Designing a minibinder against a RelE/ParE family toxin

The target is a type II toxin-antitoxin system RelE/ParE family toxin from Blastopirellula.

Target sequence: MSRLRYSADAKTDLTNIAAHIAGDEPIAARRWLSKLREKCRFIASQPDIGDVREELGSDIRATALGRYVIYFRHRASGVEIVRILPGDCDPMYQQL

Starting binder: MSYSHLTEEDLEDIREIIRILERIFDKYEAQGGNGPPEIKRLILELSAIYVVLMTILIIAESEKNQ

Predicted starting complex, target first:
């Protein structure tokens, strides 16, 4: 099983999204966070999932989680979650 | 604030408390009534707390795994 790690930016993304949803919908925020964690563990277990997005950086891949997109890359030590952004956000402007 | 002792089991215990409250709430609605608003408020408050603690746990797992 590949190790799973979150970049500093991804930790901030995670915290901000969870807090944003929880502000009005705490139950939805709880469910979203569980789905996020499950998806990230699945990414770590399935090294080839997602779409290659090399225009965003070396080894960057993307996969959807509801209205969000998870950007990740594989490293020798496992998978790094690089960013978690809304699906309508242009990642070229988000400093990956 | 240090959460070095926060564990997956702790979060599962909180989630189980939420499930119990959800069962109580749903029982009243299944009987044709409204679920007690006090129970709904507890579910909402514990869900918000769960989100904070799970976020901390996920981040701590990342730091341990390097």
């Amino acid at each position: 099983m590949s190790r799973l790690r979150y970049s500093a930016d991804a930790k901030t993304d995670l915290t901000n999204i969870a807090a944003h949803i929880a502000g009005d919908e705490p139950i939805a925020a709880r469910r979203w966070l569980s789905k996020l964690r499950e998806k990230c563990r699945f990414i770590a277990s399935q090294p080839d999932i997602g779409d290659v997005r090399e225009e965003l950086g070396s080894d960057i891949r993307a996969t959807a989680l509801g209205r969000y997109v998870i950007y990740f890359r594989h490293r020798a030590s496992g998978v790094e979650i690089v960013r978690i952004l809304p699906g309508d956000c242009d990642p070229m402007y988000q400093q990956l | 604030m240090s959460y070095s002792h926060l564990t997956e089991e702790d979060l599962e215990d909180i989630r189980e408390i939420i499930r119990i409250l959800e069962r109580i709430f749903d029982k009243y609605e299944a009987q044709g009534g409204n679920g007690p608003p006090e129970i709904k408020r507890l579910i909402l408050e514990l869900s918000a707390i769960y989100v904070v603690l799970m976020t901390i746990l996920i981040i701590a797992e990342s730091e341990k795994n390097q």

Every structure and binding effect described here is a computational prediction, not a measurement.

1. Q: How does the binder substitution I58Y change affinity for the target? A: It is predicted to lower it. Ile58, on the binder's second helix, nestles against target Tyr6, Leu14, Leu33 and Arg37. Tyrosine adds a hydrogen bond to Tyr6 but leaves the leucines, and the binder shifts, breaking its first helix's salt bridges. The ring probably fits poorly here. The starting design remains the template, the best design so far.

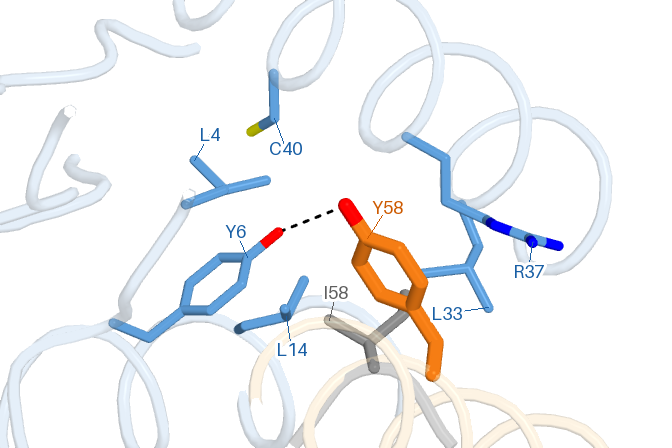
I58Y beside target Tyr6, Leu14, Leu33 and Arg37, with the old side chain gray, the new one orange and target residues blue. In every panel, a dashed line is a polar contact in that particular model; some don't hold up in repeat predictions, and the text doesn't count them.

2. Q: Is V51K+I59T an upgrade over the template for binding? A: No, it's a predicted downgrade. Binder Val51 touches target Ala18, Ala29 and Arg30, while lysine keeps only Ala29 and the pose moves. Binder Thr59 still meets target Lys11. A positive charge beside alanines and an arginine is a plausible culprit, though the substitutions aren't tested separately.

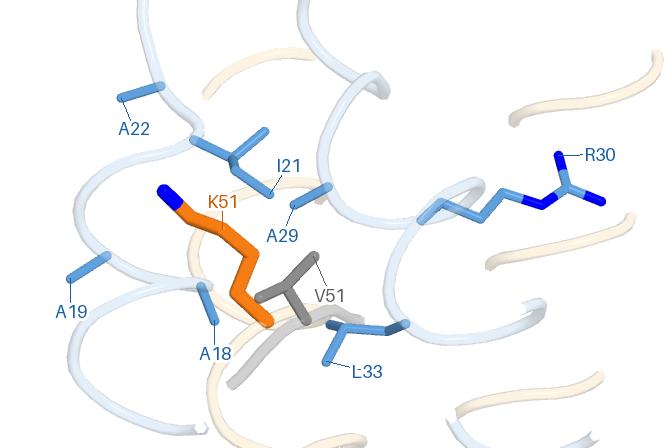
V51K among target Ala18, Ala29, Arg30 and Leu33.

3. Q: Would I59L strengthen how the binder grips the target? A: No, modelled binding stays roughly where it was. Leucine rests against target Lys11 as isoleucine does, suggesting that either can cover the lysine's hydrocarbon stem. The template keeps Ile59.

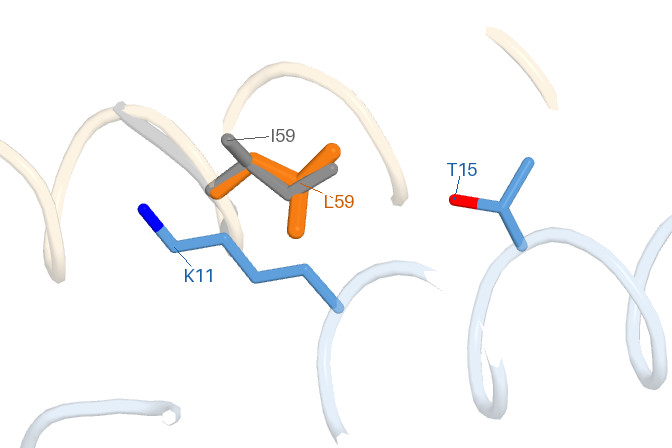
I59L near target Lys11 and Thr15.

4. Q: What does E61W do to affinity? A: The prediction leaves it about unchanged. Binder Glu61 forms a salt bridge with target Arg37, which tryptophan only grazes. That bridge appears dispensable, but the variant isn't adopted.

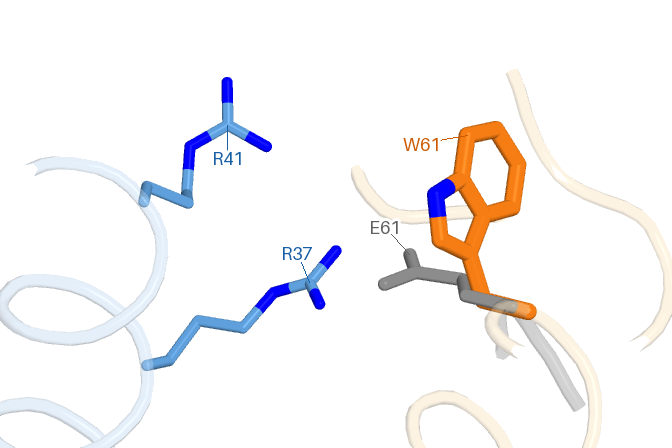
E61W with target Arg37 and Arg41.

5. Q: Is E61W+S62E a step up from the template? A: No, computed binding steps down. Binder Ser62 hydrogen-bonds to the backbone of target Tyr6, and glutamate gives this up to lean on target Lys11. Binder Trp61 again forfeits the salt bridge. Since E61W alone is neutral, the change at position 62 is the likelier cause.

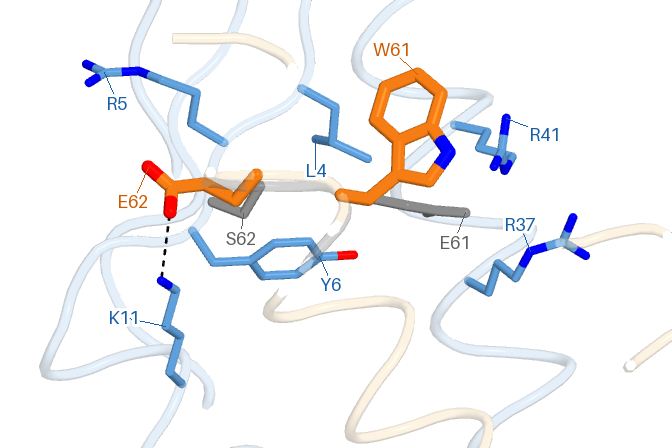
E61W+S62E alongside target Tyr6, Lys11, Arg37 and Arg41.

6. Q: Would N65Q tighten the grip? A: No, binding is expected to stay about level. Near the binder's C-terminus, Asn65 lies against target Arg3 and hydrogen-bonds to it through its own backbone. Glutamine hardly reaches Arg3, so this contact seems to contribute little. The template keeps Asn65.

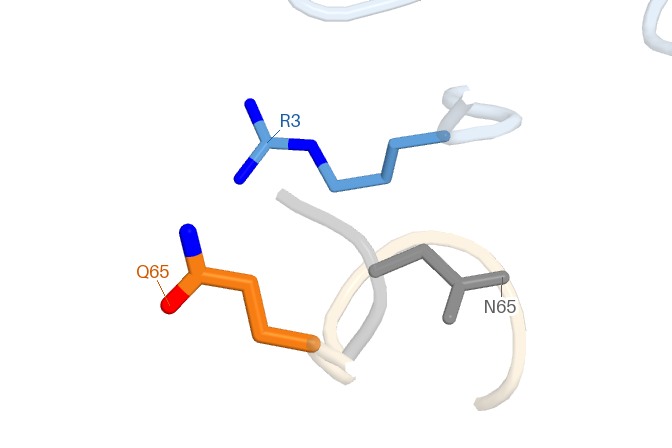
N65Q near target Arg3, with the old binder laid onto the new pose.

7. Q: How does I18Q affect affinity? A: It is predicted to make little difference. Ile18, on the binder's first helix, contacts target Arg30, whereas glutamine just brushes target Arg37. Binder Glu8 and Glu22 lose their salt bridges, while binder Glu29 pairs with target Arg30 and Arg31, and binder Phe25 reaches Arg30. The gains may offset the losses, and the template stays.

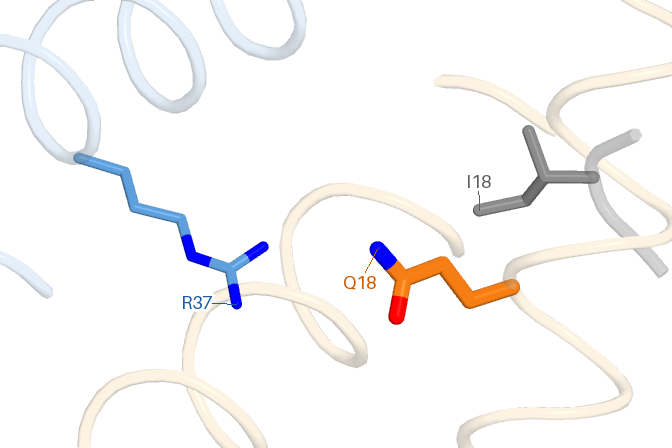
I18Q near target Arg37, with the old binder overlaid on the new pose.

8. Q: Is F25I an upgrade for binding? A: Yes, it's a predicted upgrade. The template's Phe25, on the first helix, has no lasting target contact, but isoleucine settles against target Arg30. Binder Glu29 gains salt bridges to target Arg30 and Arg31 as those from binder Glu8 and Glu22 disappear. I18Q makes a similar trade without benefit, so the gain may come from isoleucine's own fit, or from binder Met1 newly touching target Thr15. This variant becomes the template.

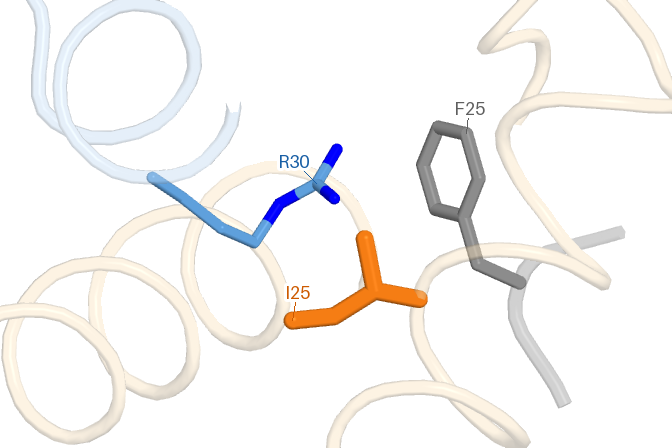
F25I beside target Arg30, with the old binder superimposed on the new pose.

9. Q: Would S62M strengthen the binder's hold? A: No, the modelled hold is far weaker. Methionine loses serine's hydrogen bond to the backbone of target Tyr6 and only skims target Leu4 and Arg5. Binder Glu63 also switches from target Lys11 to Arg5. Together with the S62E variant, this suggests that the target's strand needs a small hydrogen-bonding partner.

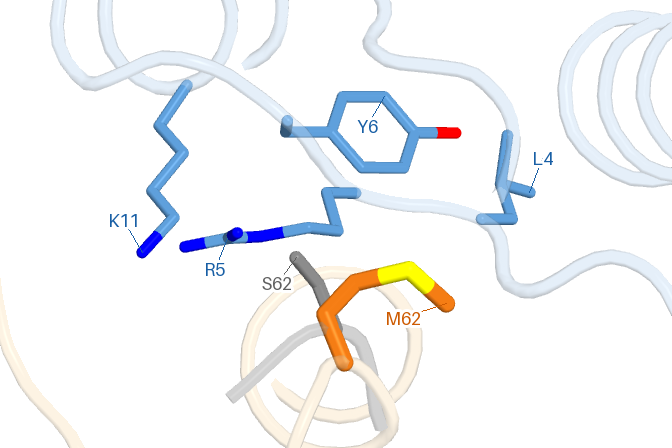
S62M by target Leu4, Arg5, Tyr6 and Lys11.

10. Q: How does E29M+E63L change affinity? A: Predicted affinity falls sharply. Binder Met29 touches target Ile27 in place of the salt bridges to target Arg30 and Arg31. Binder Leu63 loses the bridge to target Lys11 and finds no stable partner. Removing acids from opposite this basic surface probably hurts, though neither substitution can be blamed alone.

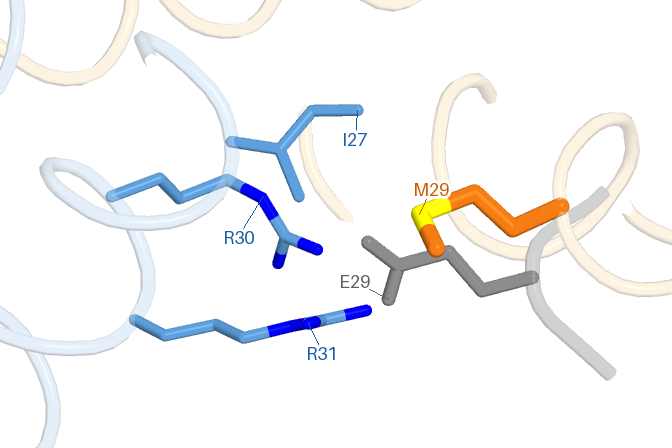
E29M with target Ile27, Arg30 and Arg31.

11. Q: Does E29S+I59P improve on the template? A: No, it's a large downgrade in computed binding. Binder Ser29 gives up the arginine salt bridges and scarcely meets target Ile27. Binder Pro59 keeps contact with target Lys11 and adds Leu14, but proline lacks the backbone hydrogen that a helix relies on. Lost charge pairing, helix strain or both could be responsible.

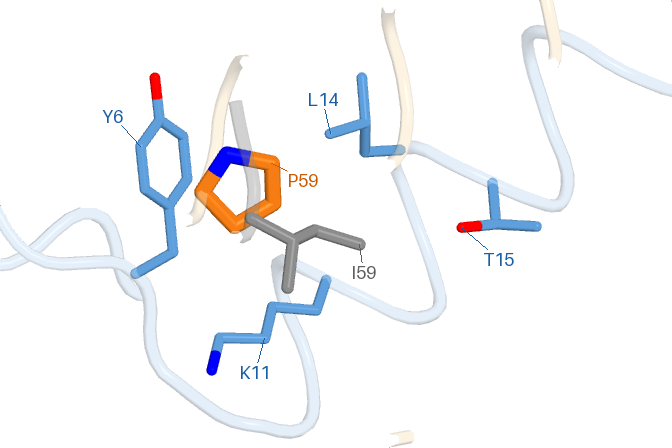
I59P near target Lys11 and Leu14.

12. Q: Would V51F give a firmer grip? A: No, the predicted grip is much weaker. Binder Val51 fits against target Ala29, Arg30 and Leu33. With phenylalanine, the binder can't be placed reliably, so there are no new contacts to interpret. The ring may simply be too large for this spot.

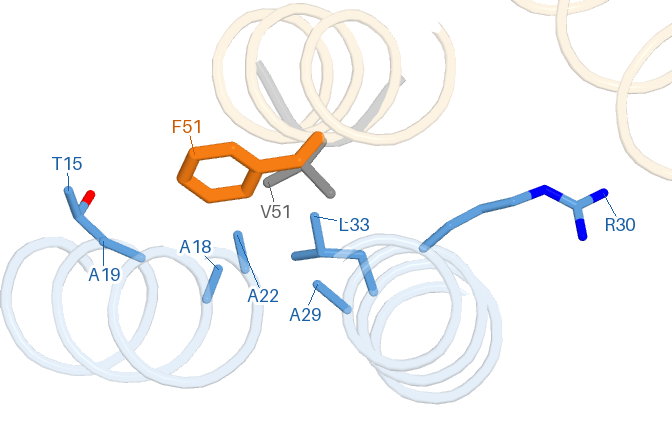
V51F among target Ala18, Ala29, Arg30 and Leu33.

13. Q: What happens to affinity with E29Q? A: It is expected to stay about the same. Glutamine replaces the salt bridges to target Arg30 and Arg31 with a hydrogen bond to Arg30. A polar side chain of this length seems sufficient even without charge. The template keeps Glu29.

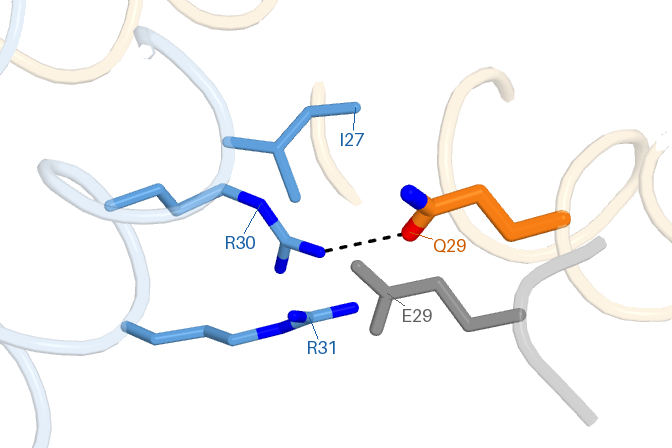
E29Q beside target Ile27, Arg30 and Arg31.

14. Q: Is I58W an upgrade over the template? A: No, it's a downgrade in modelled binding. Tryptophan keeps isoleucine's contacts with target Tyr6, Leu14 and Arg37, adds Leu33 and Leu36, and hydrogen-bonds to Tyr6. However, binder Val51 and Met54 come away from target Leu33, and binder Glu29 loses target Arg31. As with tyrosine, a bulky ring seems to make its contacts at the expense of others.

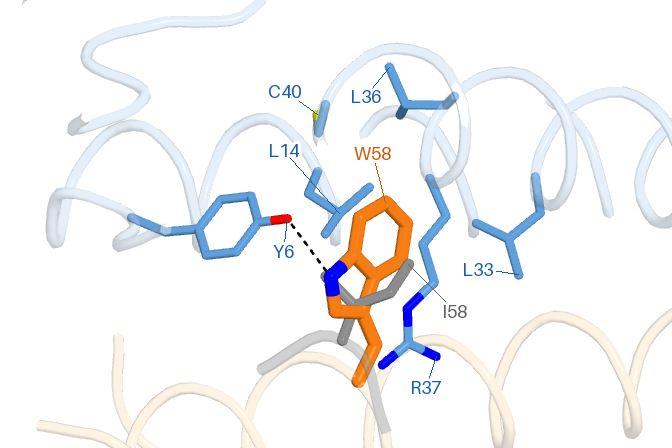
I58W among target Tyr6, Leu14, Leu33, Leu36 and Arg37.

15. Q: Would T55Y strengthen the grip? A: No, it is predicted to weaken it greatly. Thr55, on the binder's second helix, sits against target Thr15, and tyrosine moves to target Leu14. Binder Ile58 loses that same leucine, and binder Glu63 loses its bridge to target Lys11. The ring probably crowds its neighbours.

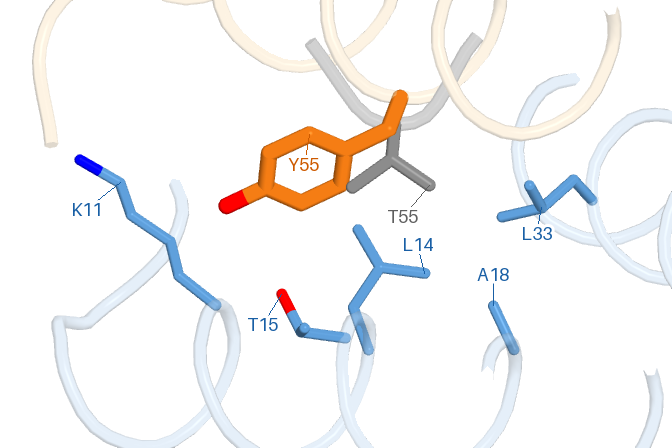
T55Y near target Lys11, Leu14, Thr15 and Leu33.

16. Q: How does T55I+E63D change affinity? A: It is predicted to raise it. Binder Ile55 keeps target Thr15 and also reaches Leu14 and Leu33, while binder Asp63 preserves the salt bridge to target Lys11. Compact hydrophobic packing against the leucines is a plausible explanation, but no variant isolates either substitution. Both enter the template.

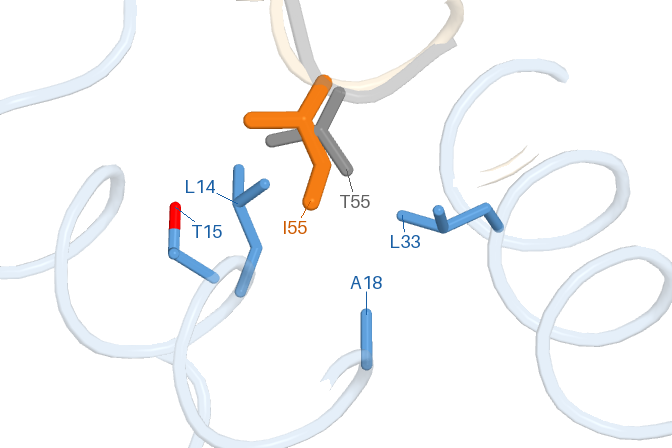
T55I among target Leu14, Thr15, Ala18 and Leu33.

17. Q: Is D26K an upgrade for binding? A: Yes, it's a computed upgrade. Asp26, on the template's first helix, forms a salt bridge with target Arg30, whereas lysine makes no persistent target contact. Meanwhile, binder Ser47 regains packing and a hydrogen bond with Arg30. Releasing the arginine may let it settle against the second helix, though the contacts don't fully explain the gain. The substitution is kept.

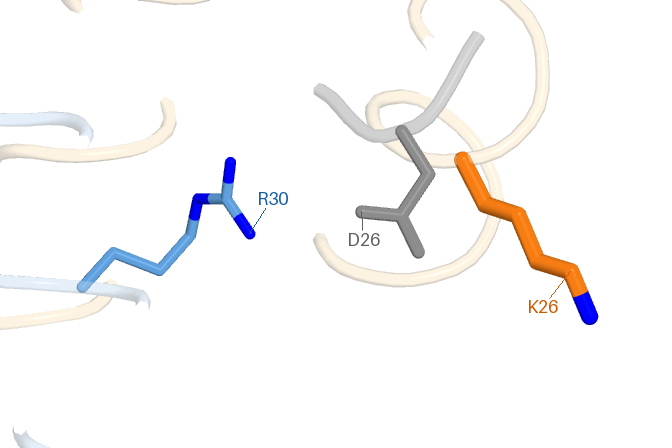
D26K with target Arg30.

The best design overall carries F25I+D26K+T55I+E63D. It has a confidently modelled interface and is predicted to bind far better than the starting design.

Final binder: MSYSHLTEEDLEDIREIIRILERIIKKYEAQGGNGPPEIKRLILELSAIYVVLMIILIIAESDKNQ

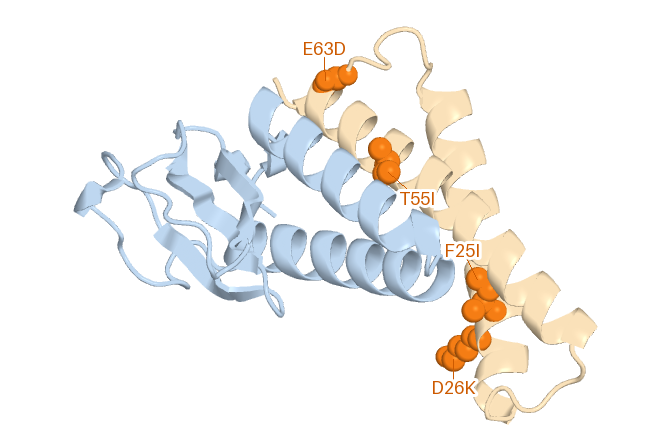
The final complex, with the target pale blue, the binder pale orange and side chains that differ from the start as orange spheres.

What does this target want from a binder? The predictions favor compact hydrophobic side chains along the binder's second helix, with Val51, Ile55 and Ile58 covering the patch around target Tyr6, Leu14 and Leu33. Binder position 59 accepts isoleucine or leucine, and position 62 does best as a serine bonded to the backbone of target Tyr6. Binder Ile43, Leu44, Ser47, Tyr50 and Met54 also line the interface, though no variant tests them.

Around that core, the predictions favor binder Ile25 against target Arg30, glutamate or glutamine at binder position 29, and probably an acid at 63 facing target Lys11. Not every salt bridge helps: binder Glu61 is replaceable, and lysine beats aspartate at 26. The substitutions to avoid are aromatic rings at binder positions 51, 55 and 58, and long side chains at 62. Paired substitutions also warn, less directly, against lysine at 51, proline at 59, and making both 29 and 63 hydrophobic.